# Fitting a nanobody to a helix-turn-helix protein

A helical surface poses an awkward chemical problem for a binder. Oily side chains sit a turn away from charged ones, so covering the first often means stripping water from the second, a cost that is repaid only if the binder supplies a suitable polar partner. Here the surface belongs to a helix-turn-helix domain-containing protein, and the binder is a nanobody. All structures and shifts in binding come from computation, and none has been checked by experiment.

Target sequence: MLKDLRNLTEAEQQEHLDRFIRANDEQNFPQEVVALYLDCSPWTLARMRCDQSTMPFYKIGRRVSYKKKDVLQYEKSKTVLNTAQLATV

Starting nanobody: QLQLVESGGGLVQPGGSLRLSCAASGFSIRYYYMAWVRQPHGKGLEYIAAISPIFELKYYSDSVKGRFTISRDNAKNTLYLQMNSLKPEDTAMYYCAKSGLLHIGRISYKGQGTQVTVSS

Predicted complex (target, then binder):
């Protein structure tokens, strides 16, 4: 069951993000927290695992997690500014 | 209450410089991608610069790359845009925005804007 943490309160989201930001680079995080950091749905992250080569992940039973440093390496690889994706309010 | 307040706009001659500031309240900017977007009169929004939360990775549109610099001060909860070598085509309303990673995120909140006018 995937939970979209973007539905939490601002304070709850910042708590998750603060823990991610302060963590050791070797620390693992649940896919839901990683999706929150990247500002996408957990379902989007799941599709990336199936359809694309992205970040290494770890699976223990049904739980999927990512190492913080691998998430950050993915972020670094995204150096292209994409103005076509700008959402209008 | 989330609030973004832009300042530092004005009238400047071509080749000049301006520094825009964005004071944020109601959230801590250090947790989020933050962006500058602009709207020339009668046109749509143009995404011009963004900064990531951890490494402060910086993204620029081709139209401003090499001339503009995004930065932030997490202690003051303030985002900045240093604009150098300004051109008449940079004339626009400039907005500070709370955003996500470019191609998978979107603007969740945008300030009221500050006008930048570049003319002789």
């Amino acid at each position: 069951m995937l939970k979209d943490l973007r539905n939490l309160t601002e304070a709850e989201q910042q708590e998750h993000l603060d823990r991610f930001i302060r963590a050791n680079d070797e620390q693992n995080f649940p896919q839901e927290v990683v999706a929150l950091y990247l500002d996408c749905s957990p379902w989007t992250l799941a599709r990336m695992r199936c359809d694309q080569s992205t970040m290494p992940f770890y699976k223990i039973g049904r739980r999927v997690s990512y190492k913080k440093k691998d998430v950050l390496q993915y972020e670094k690889s995204k150096t292209v500014l994409n103005t076509a994706q700008l959402a209008t309010v | 209450q989330l609030q973004l307040v832009e300042s530092g706009g004005g009238l400047v001659q071509p080749g000049g410089s301006l520094r825009l500031s964005c004071a944020a309240s109601g959230f801590s900017i250090r947790y989020y991608y933050m962006a500058w977007v602009r709207q020339p009169h009668g046109k749509g929004l143009e995404y011009i610069a963004a900064i990531s939360p951890i490494f402060e990775l910086k993204y620029y549109s081709d139209s401003v790359k090499g001339r503009f610099t995004i930065s932030r001060d997490n202690a003051k909860n303030t985002l900045y845009l240093q604009m150098n070598s300004l051109k008449p085509e940079d004339t626009a309303m400039y907005y500070c925005a709370k955003s996500g990673l470019l191609h998978i995120g979107r603007i969740s909140y945008k300030g009221q804007g500050t006008q930048v006018t570049v003319s002789s």

Residues are numbered sequentially along each chain, without an antibody numbering scheme. Each variant makes one change to the running best, the top-ranked design up to that point.

## The CDR3 and CDR2 loops

With L to F at position 102, in the binder's CDR3 loop, predicted affinity stays about where it is in the starting design. Phenylalanine keeps the position hydrophobic while replacing a branched side chain with a flat ring. Neither version can be placed reliably on the target, so there are no contacts to interpret. The starting design remains the running best.

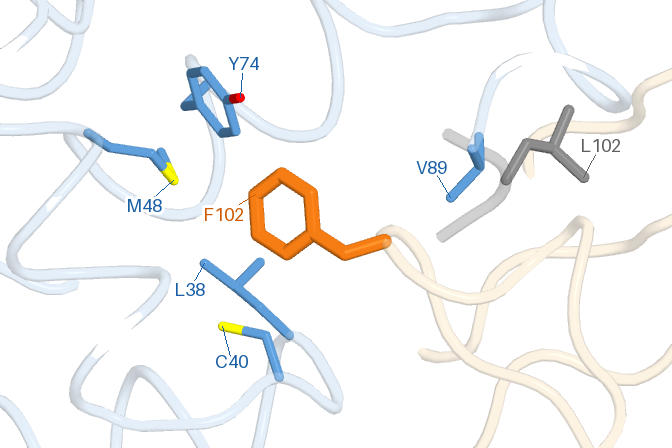
L to F at position 102 near target L38, C40, M48 and Y74, with the old binder laid onto the new pose, the old side chain in gray, the new one in orange and target residues in blue. These views use one predicted model apiece and draw its polar contacts as dashes; the description keeps to bonds found in a majority of the models.

Introduce F to L at position 55, in CDR2, and what you get is an improvement in predicted binding. The nanobody now takes up a well-defined pose, with its L55 resting against L72 on a target helix. Two leucines make a natural hydrophobic pair, and the smaller side chain may fit where the ring does not, though the earlier pose is too uncertain to show that. L55 is carried forward.

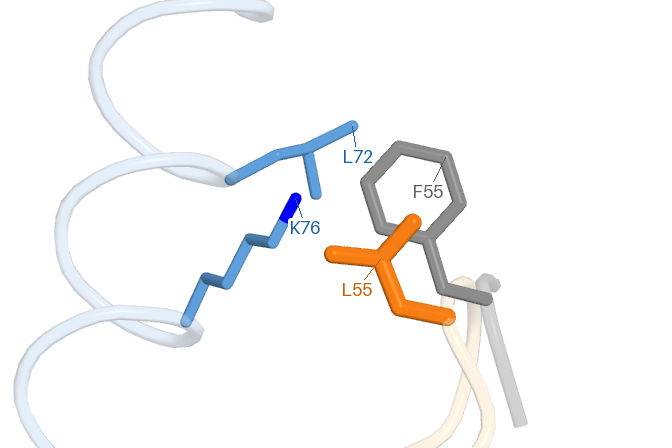
F to L at position 55, beside target L72 and K76.

## The edge of CDR1

If F to L at position 27 is tested, it is expected to come out ahead of the running best. Both side chains lie against target E10, so the differences appear elsewhere. Binder R30 gains a salt bridge to target D18, and the backbones of binder L101 and target L38 form a hydrogen bond, while the binder's S28 backbone loses its bond to target Q14. Removing the ring may let the loops settle more comfortably. L27 joins L55 in the running best.

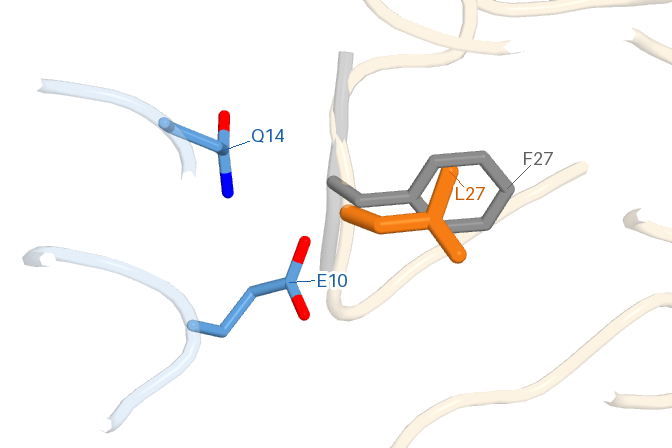
F to L at position 27, with target E10 and Q14.

## The middle of CDR3

The prediction for H to L at position 103 is that it weakens binding. The histidine makes a hydrogen bond to target N82, which leucine cannot do, and the new side chain leans on target K78 instead. The binder's G100 backbone picks up a bond to target D39, but its I104 comes away from target C40. Trading a polar partnership for plain packing seems a poor exchange here, and H103 stays.

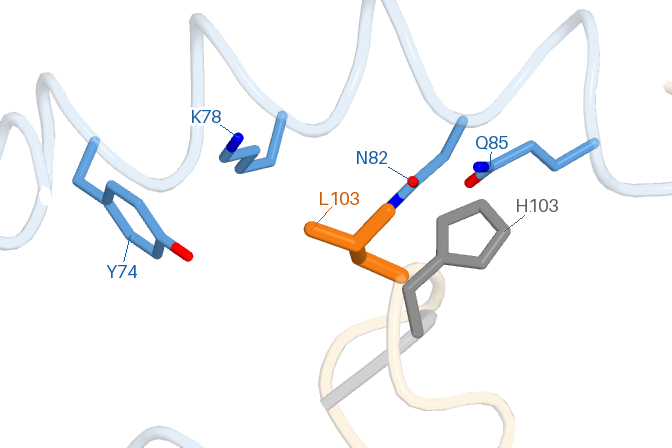
H to L at position 103, among target Y74, K78, N82 and Q85.

For I to P at position 104, the computed result is impaired binding. Isoleucine nestles against the sulfur-bearing C40 and M48 of the target, whereas proline meets target L81. Proline also restricts the backbone, which may be why nearby binder L101 loses both its backbone bond to target L38 and its contact with target Y74. Gains elsewhere, including a salt bridge from binder K98 to target E10, apparently do not cover the loss. The change is dropped.

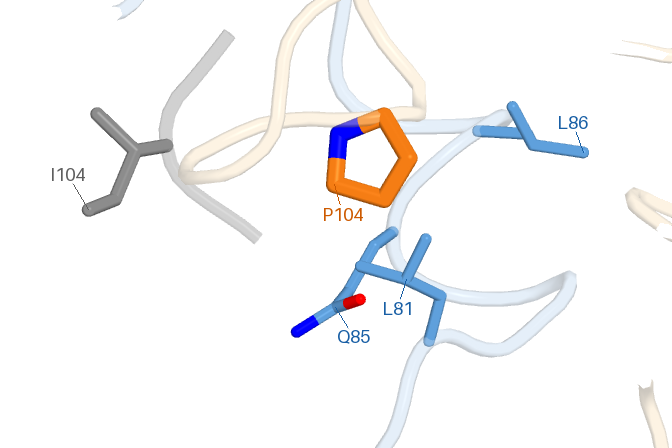
I to P at position 104, with the old binder laid onto the new pose near target L81, Q85 and L86.

Following H to D at position 103, modelled affinity rises far above that of the running best. The pose shifts, and in place of the histidine's bond to target N82, the aspartate engages a different part of the target. It forms a salt bridge with R6, hydrogen bonds with T44 and the S41 backbone, and sits snugly against C40. A positive charge, a hydroxyl and a backbone amide are ideal company for a carboxylate, which probably accounts for much of the gain.

The neighbouring contacts change too. Binder L102 now meets target C40 and T44, and binder I104 reaches target V89, while binder L101 gives up target L38 and Y74, and binder Y33 stops packing against target E75. This variant becomes the running best.

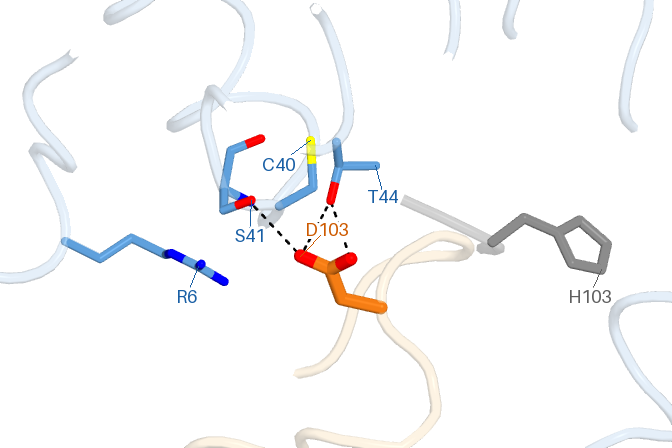
H to D at position 103, with the old binder overlaid on the new pose beside target R6, C40, S41 and T44.

Make the change D to Y at position 103 and you get a steep decline in predicted binding. The aspartate's whole polar network disappears, the pose shifts, and the tyrosine lies against target N82 and Q85. Binder Y59 also loses its hold on target E75, K78 and T79, meeting N82 instead. Tyrosine can make hydrogen bonds, but a bulky neutral ring appears to be no substitute for a compact negative charge. D103 is retained.

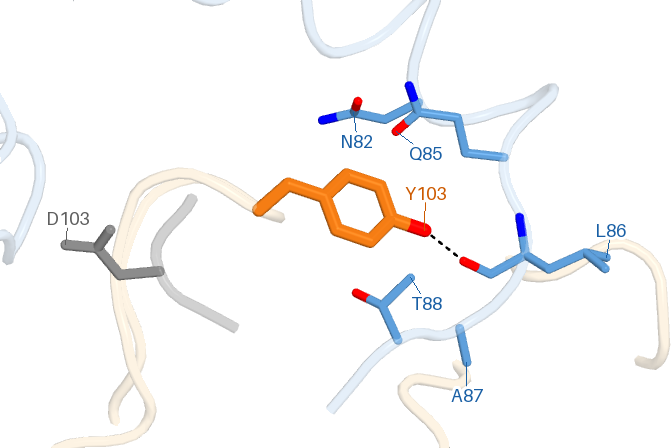
D to Y at position 103, with the old binder overlaid on the new pose near target N82, Q85 and L86.

## CDR1 and the target's N-terminal end

A variant with Y to M at position 32 should, by prediction, fall behind the running best. The tyrosine lays its ring across target Q14 and L17 while hydrogen bonding to target E10. Methionine has neither ring nor hydroxyl and only grazes Q14. In the shifted pose, the backbone of binder Q1 and L2 bonds to E10 instead, but that seems not to replace a side chain that serves both the polar and oily parts of this helix. Y32 stays.

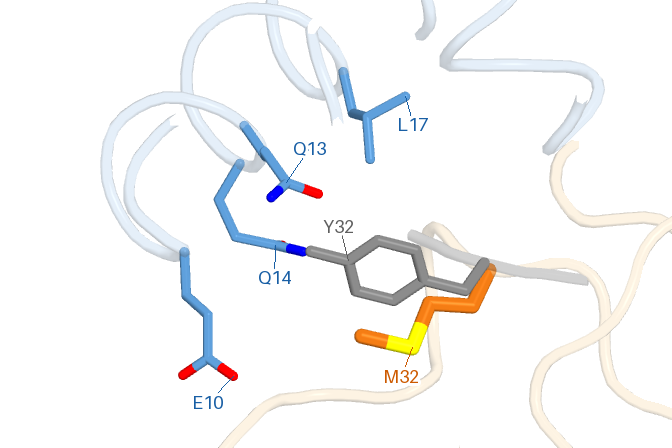
Y to M at position 32, facing target E10, Q13, Q14 and L17.

The expectation for G to L at position 26 is that it leaves binding essentially unchanged. Glycine and leucine alike only brush target E10, so the added hydrophobic bulk finds little to cover. Contacts from binder L27 to target E10 and from binder I104 to target V89 lapse without an evident cost. The running best keeps its glycine.

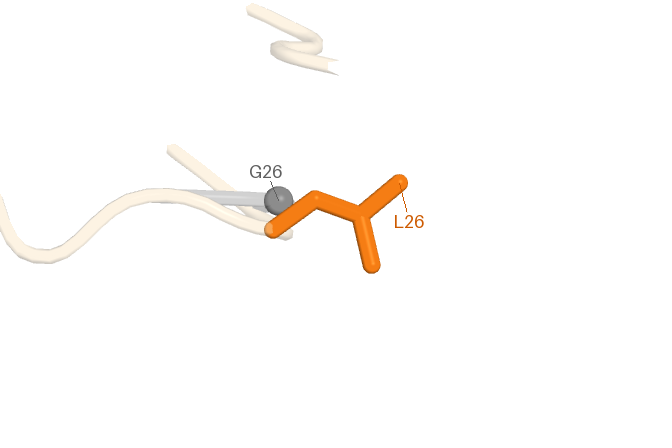
G to L at position 26, with no target residue near enough to be drawn.

## The CDR2 flank and the base of CDR3

The computed verdict on Y to A at position 59 is severely impaired binding. The tyrosine stretches along target K78 and T79 and hydrogen bonds to the backbone of target E75. Alanine's methyl group cannot span that distance and makes only glancing contact with target L81. The salt bridge from binder K98 to target D39 also goes, as does the contact of binder L102 with target T44, suggesting that this ring helps steady the wider interface. Y59 is kept.

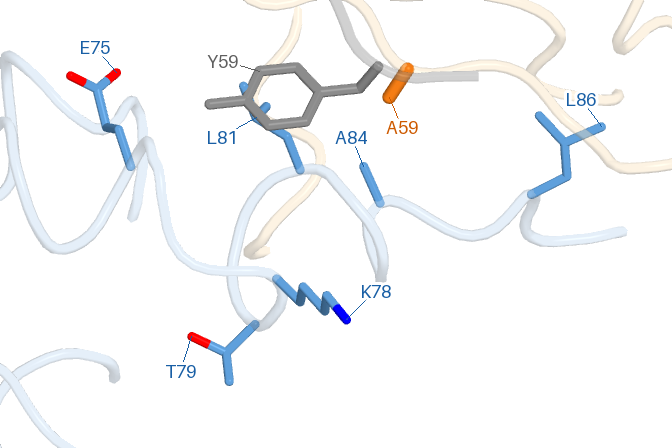
Y to A at position 59, alongside target E75, K78, T79 and L81.

Predicted affinity decreases relative to the running best after S to R at position 99. Serine sits at the fringe of target D39, so a positive charge might look attractive, but the arginine merely skims target D39 and L86 without forming a salt bridge. Meanwhile the pose shifts and the existing bridge from binder K98 to D39 breaks. Binder Y47 and Y59 gain contact with target L81, yet the long side chain seems to disturb more than it adds. The serine remains.

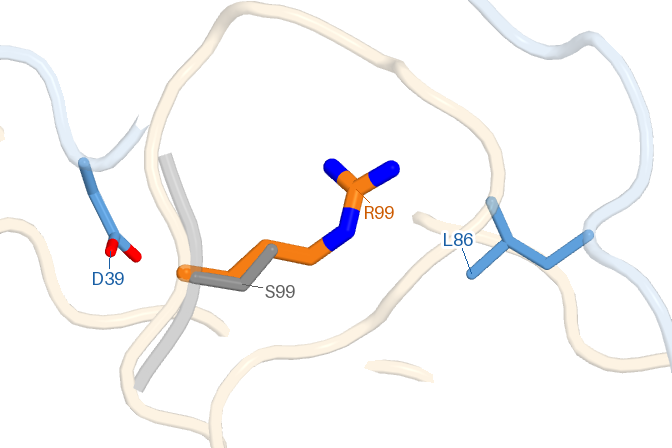
S to R at position 99, near target D39 and L86.

## CDR1 opposite target E10

Introduce L to R at position 27 and there is no real shift in modelled binding. Arginine lies against target E10 as leucine does, and adds a salt bridge to it. However, binder Y32 loses its hydrogen bond to that same glutamate, and binder Y31 loses its bond to target D18. The gain and the losses plausibly cancel, and L27 stays in place.

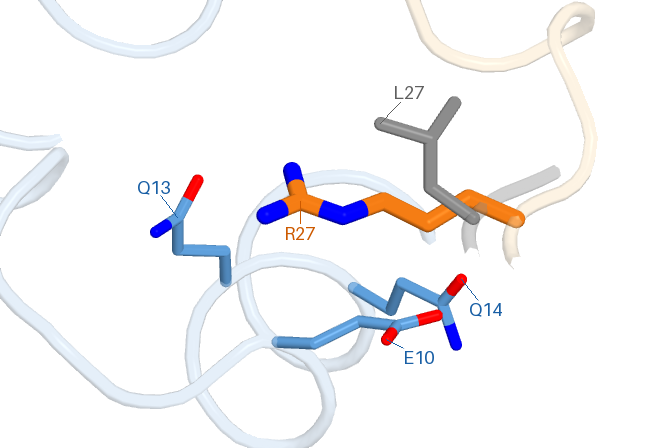
L to R at position 27, with target E10, Q13 and Q14.

Put to the test, L to K at position 27 is predicted to trail the running best. Lysine also rests against target E10, but forms no salt bridge. Binder Y32 again loses its bond to E10, and the pose shifts, separating binder Y59 from target T79 and binder I104 from target V89 while adding a backbone bond between binder Y60 and target L81. Lysine may be paying a price like arginine's without the same compensation. It is not adopted.

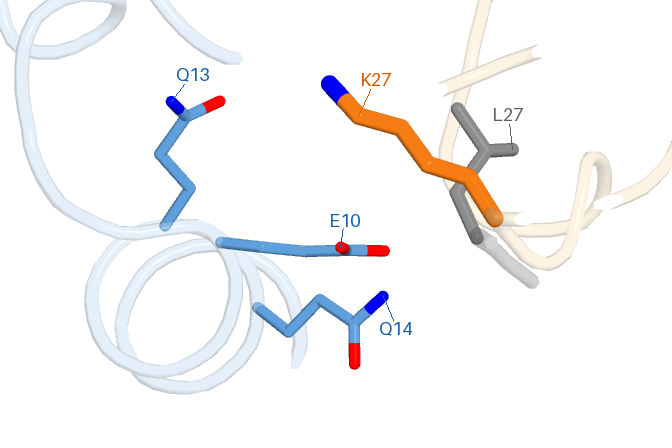
L to K at position 27, with target E10, Q13 and Q14.

## Supporting positions in CDR2 and CDR3

The forecast for S to G at position 52 is that it greatly weakens binding. The contacts do not explain this: serine has only a marginal contact with target E75, glycine has no lasting one, and binder Y32 and L102 even gain contacts with target Q13 and Y74, respectively. One possibility is that flexible glycine loosens the loop that presents binder P53, I54 and L55. S52 is retained.

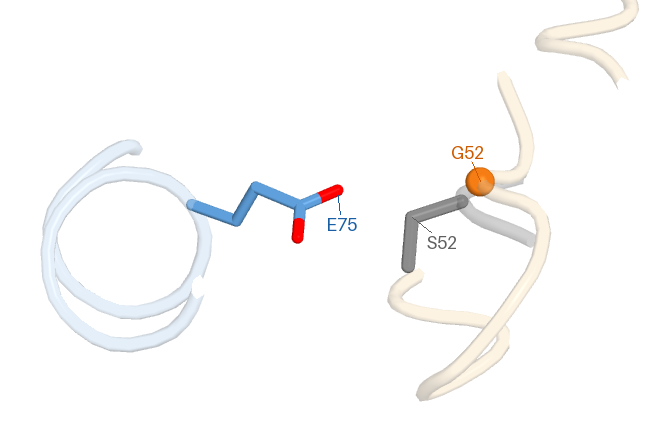
S to G at position 52, near target E75.

For S to T at position 108, the calculation returns roughly unaltered binding. Neither side chain makes persistent contact with the target, and threonine keeps the hydroxyl while adding only a methyl group. Binder L102 and I104 slip away from target T44 and V89, respectively, with little apparent effect. The running best stands.

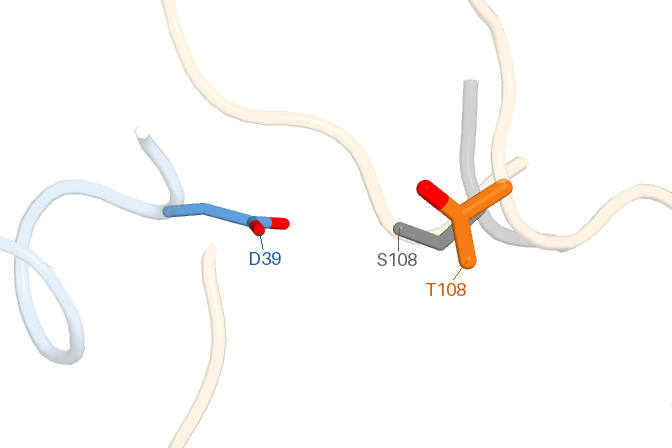
S to T at position 108, with target D39.

Computed affinity is about maintained following K to N at position 98. The lysine's salt bridge to target D39 gives way to a faint contact from the shorter, neutral asparagine. Elsewhere, binder Y32 switches its hydrogen bond from target E10 to Q13, binder Y47 and Y59 meet target L81, and binder L27 and Y59 lose target E10 and T79, respectively. Either this reshuffling compensates, or the bridge is worth little to begin with. K98 stays.

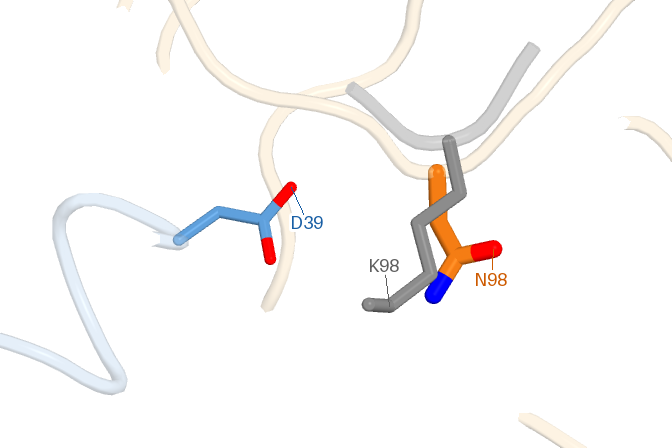
K to N at position 98, beside target D39.

## The whole interface

The best design overall carries F to L at position 27, F to L at position 55 and H to D at position 103. It is predicted to bind far better than the start, and its interface is modelled with confidence.

Final nanobody: QLQLVESGGGLVQPGGSLRLSCAASGLSIRYYYMAWVRQPHGKGLEYIAAISPILELKYYSDSVKGRFTISRDNAKNTLYLQMNSLKPEDTAMYYCAKSGLLDIGRISYKGQGTQVTVSS

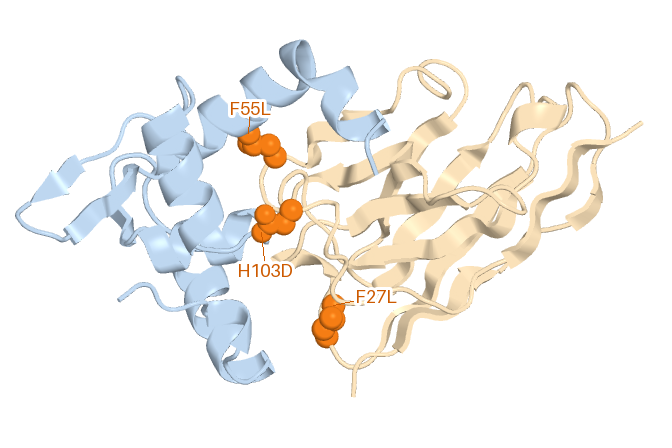
The whole final complex, with the target in pale blue, the binder in pale orange and the side chains that differ from the start as orange spheres.

The predictions favor a small, negatively charged side chain at binder position 103, where aspartate meets target R6, S41 and T44, flanked by hydrophobic L102 and I104. They also favor tyrosine at positions 59 and 32, each combining ring packing with a hydrogen bond along a target helix. Binder Y31 and Y33 make similar mixed contacts, though no variant tests them.

In CDR2, the preference is for leucine over phenylalanine at position 55, against target L72 and K76. Beside it, the untested binder I54 covers a hydrophobic patch formed by target F20, I21, Y37 and L72, and serine at position 52 matters much more than its contacts suggest. At position 27, leucine or arginine suits target E10 better than phenylalanine or lysine does.

The changes to avoid, on these predictions, are histidine, leucine or tyrosine at 103, loss of the ring at 32 or 59, glycine at 52, proline at 104 and arginine at 99. Positions 26, 98 and 108 tolerate the changes tried without benefiting. Adding a positive charge near one of this target's acidic residues brings no predicted gain in any variant, while the added charge that is favored, at position 103, has a salt bridge, hydrogen bonds and close packing all together.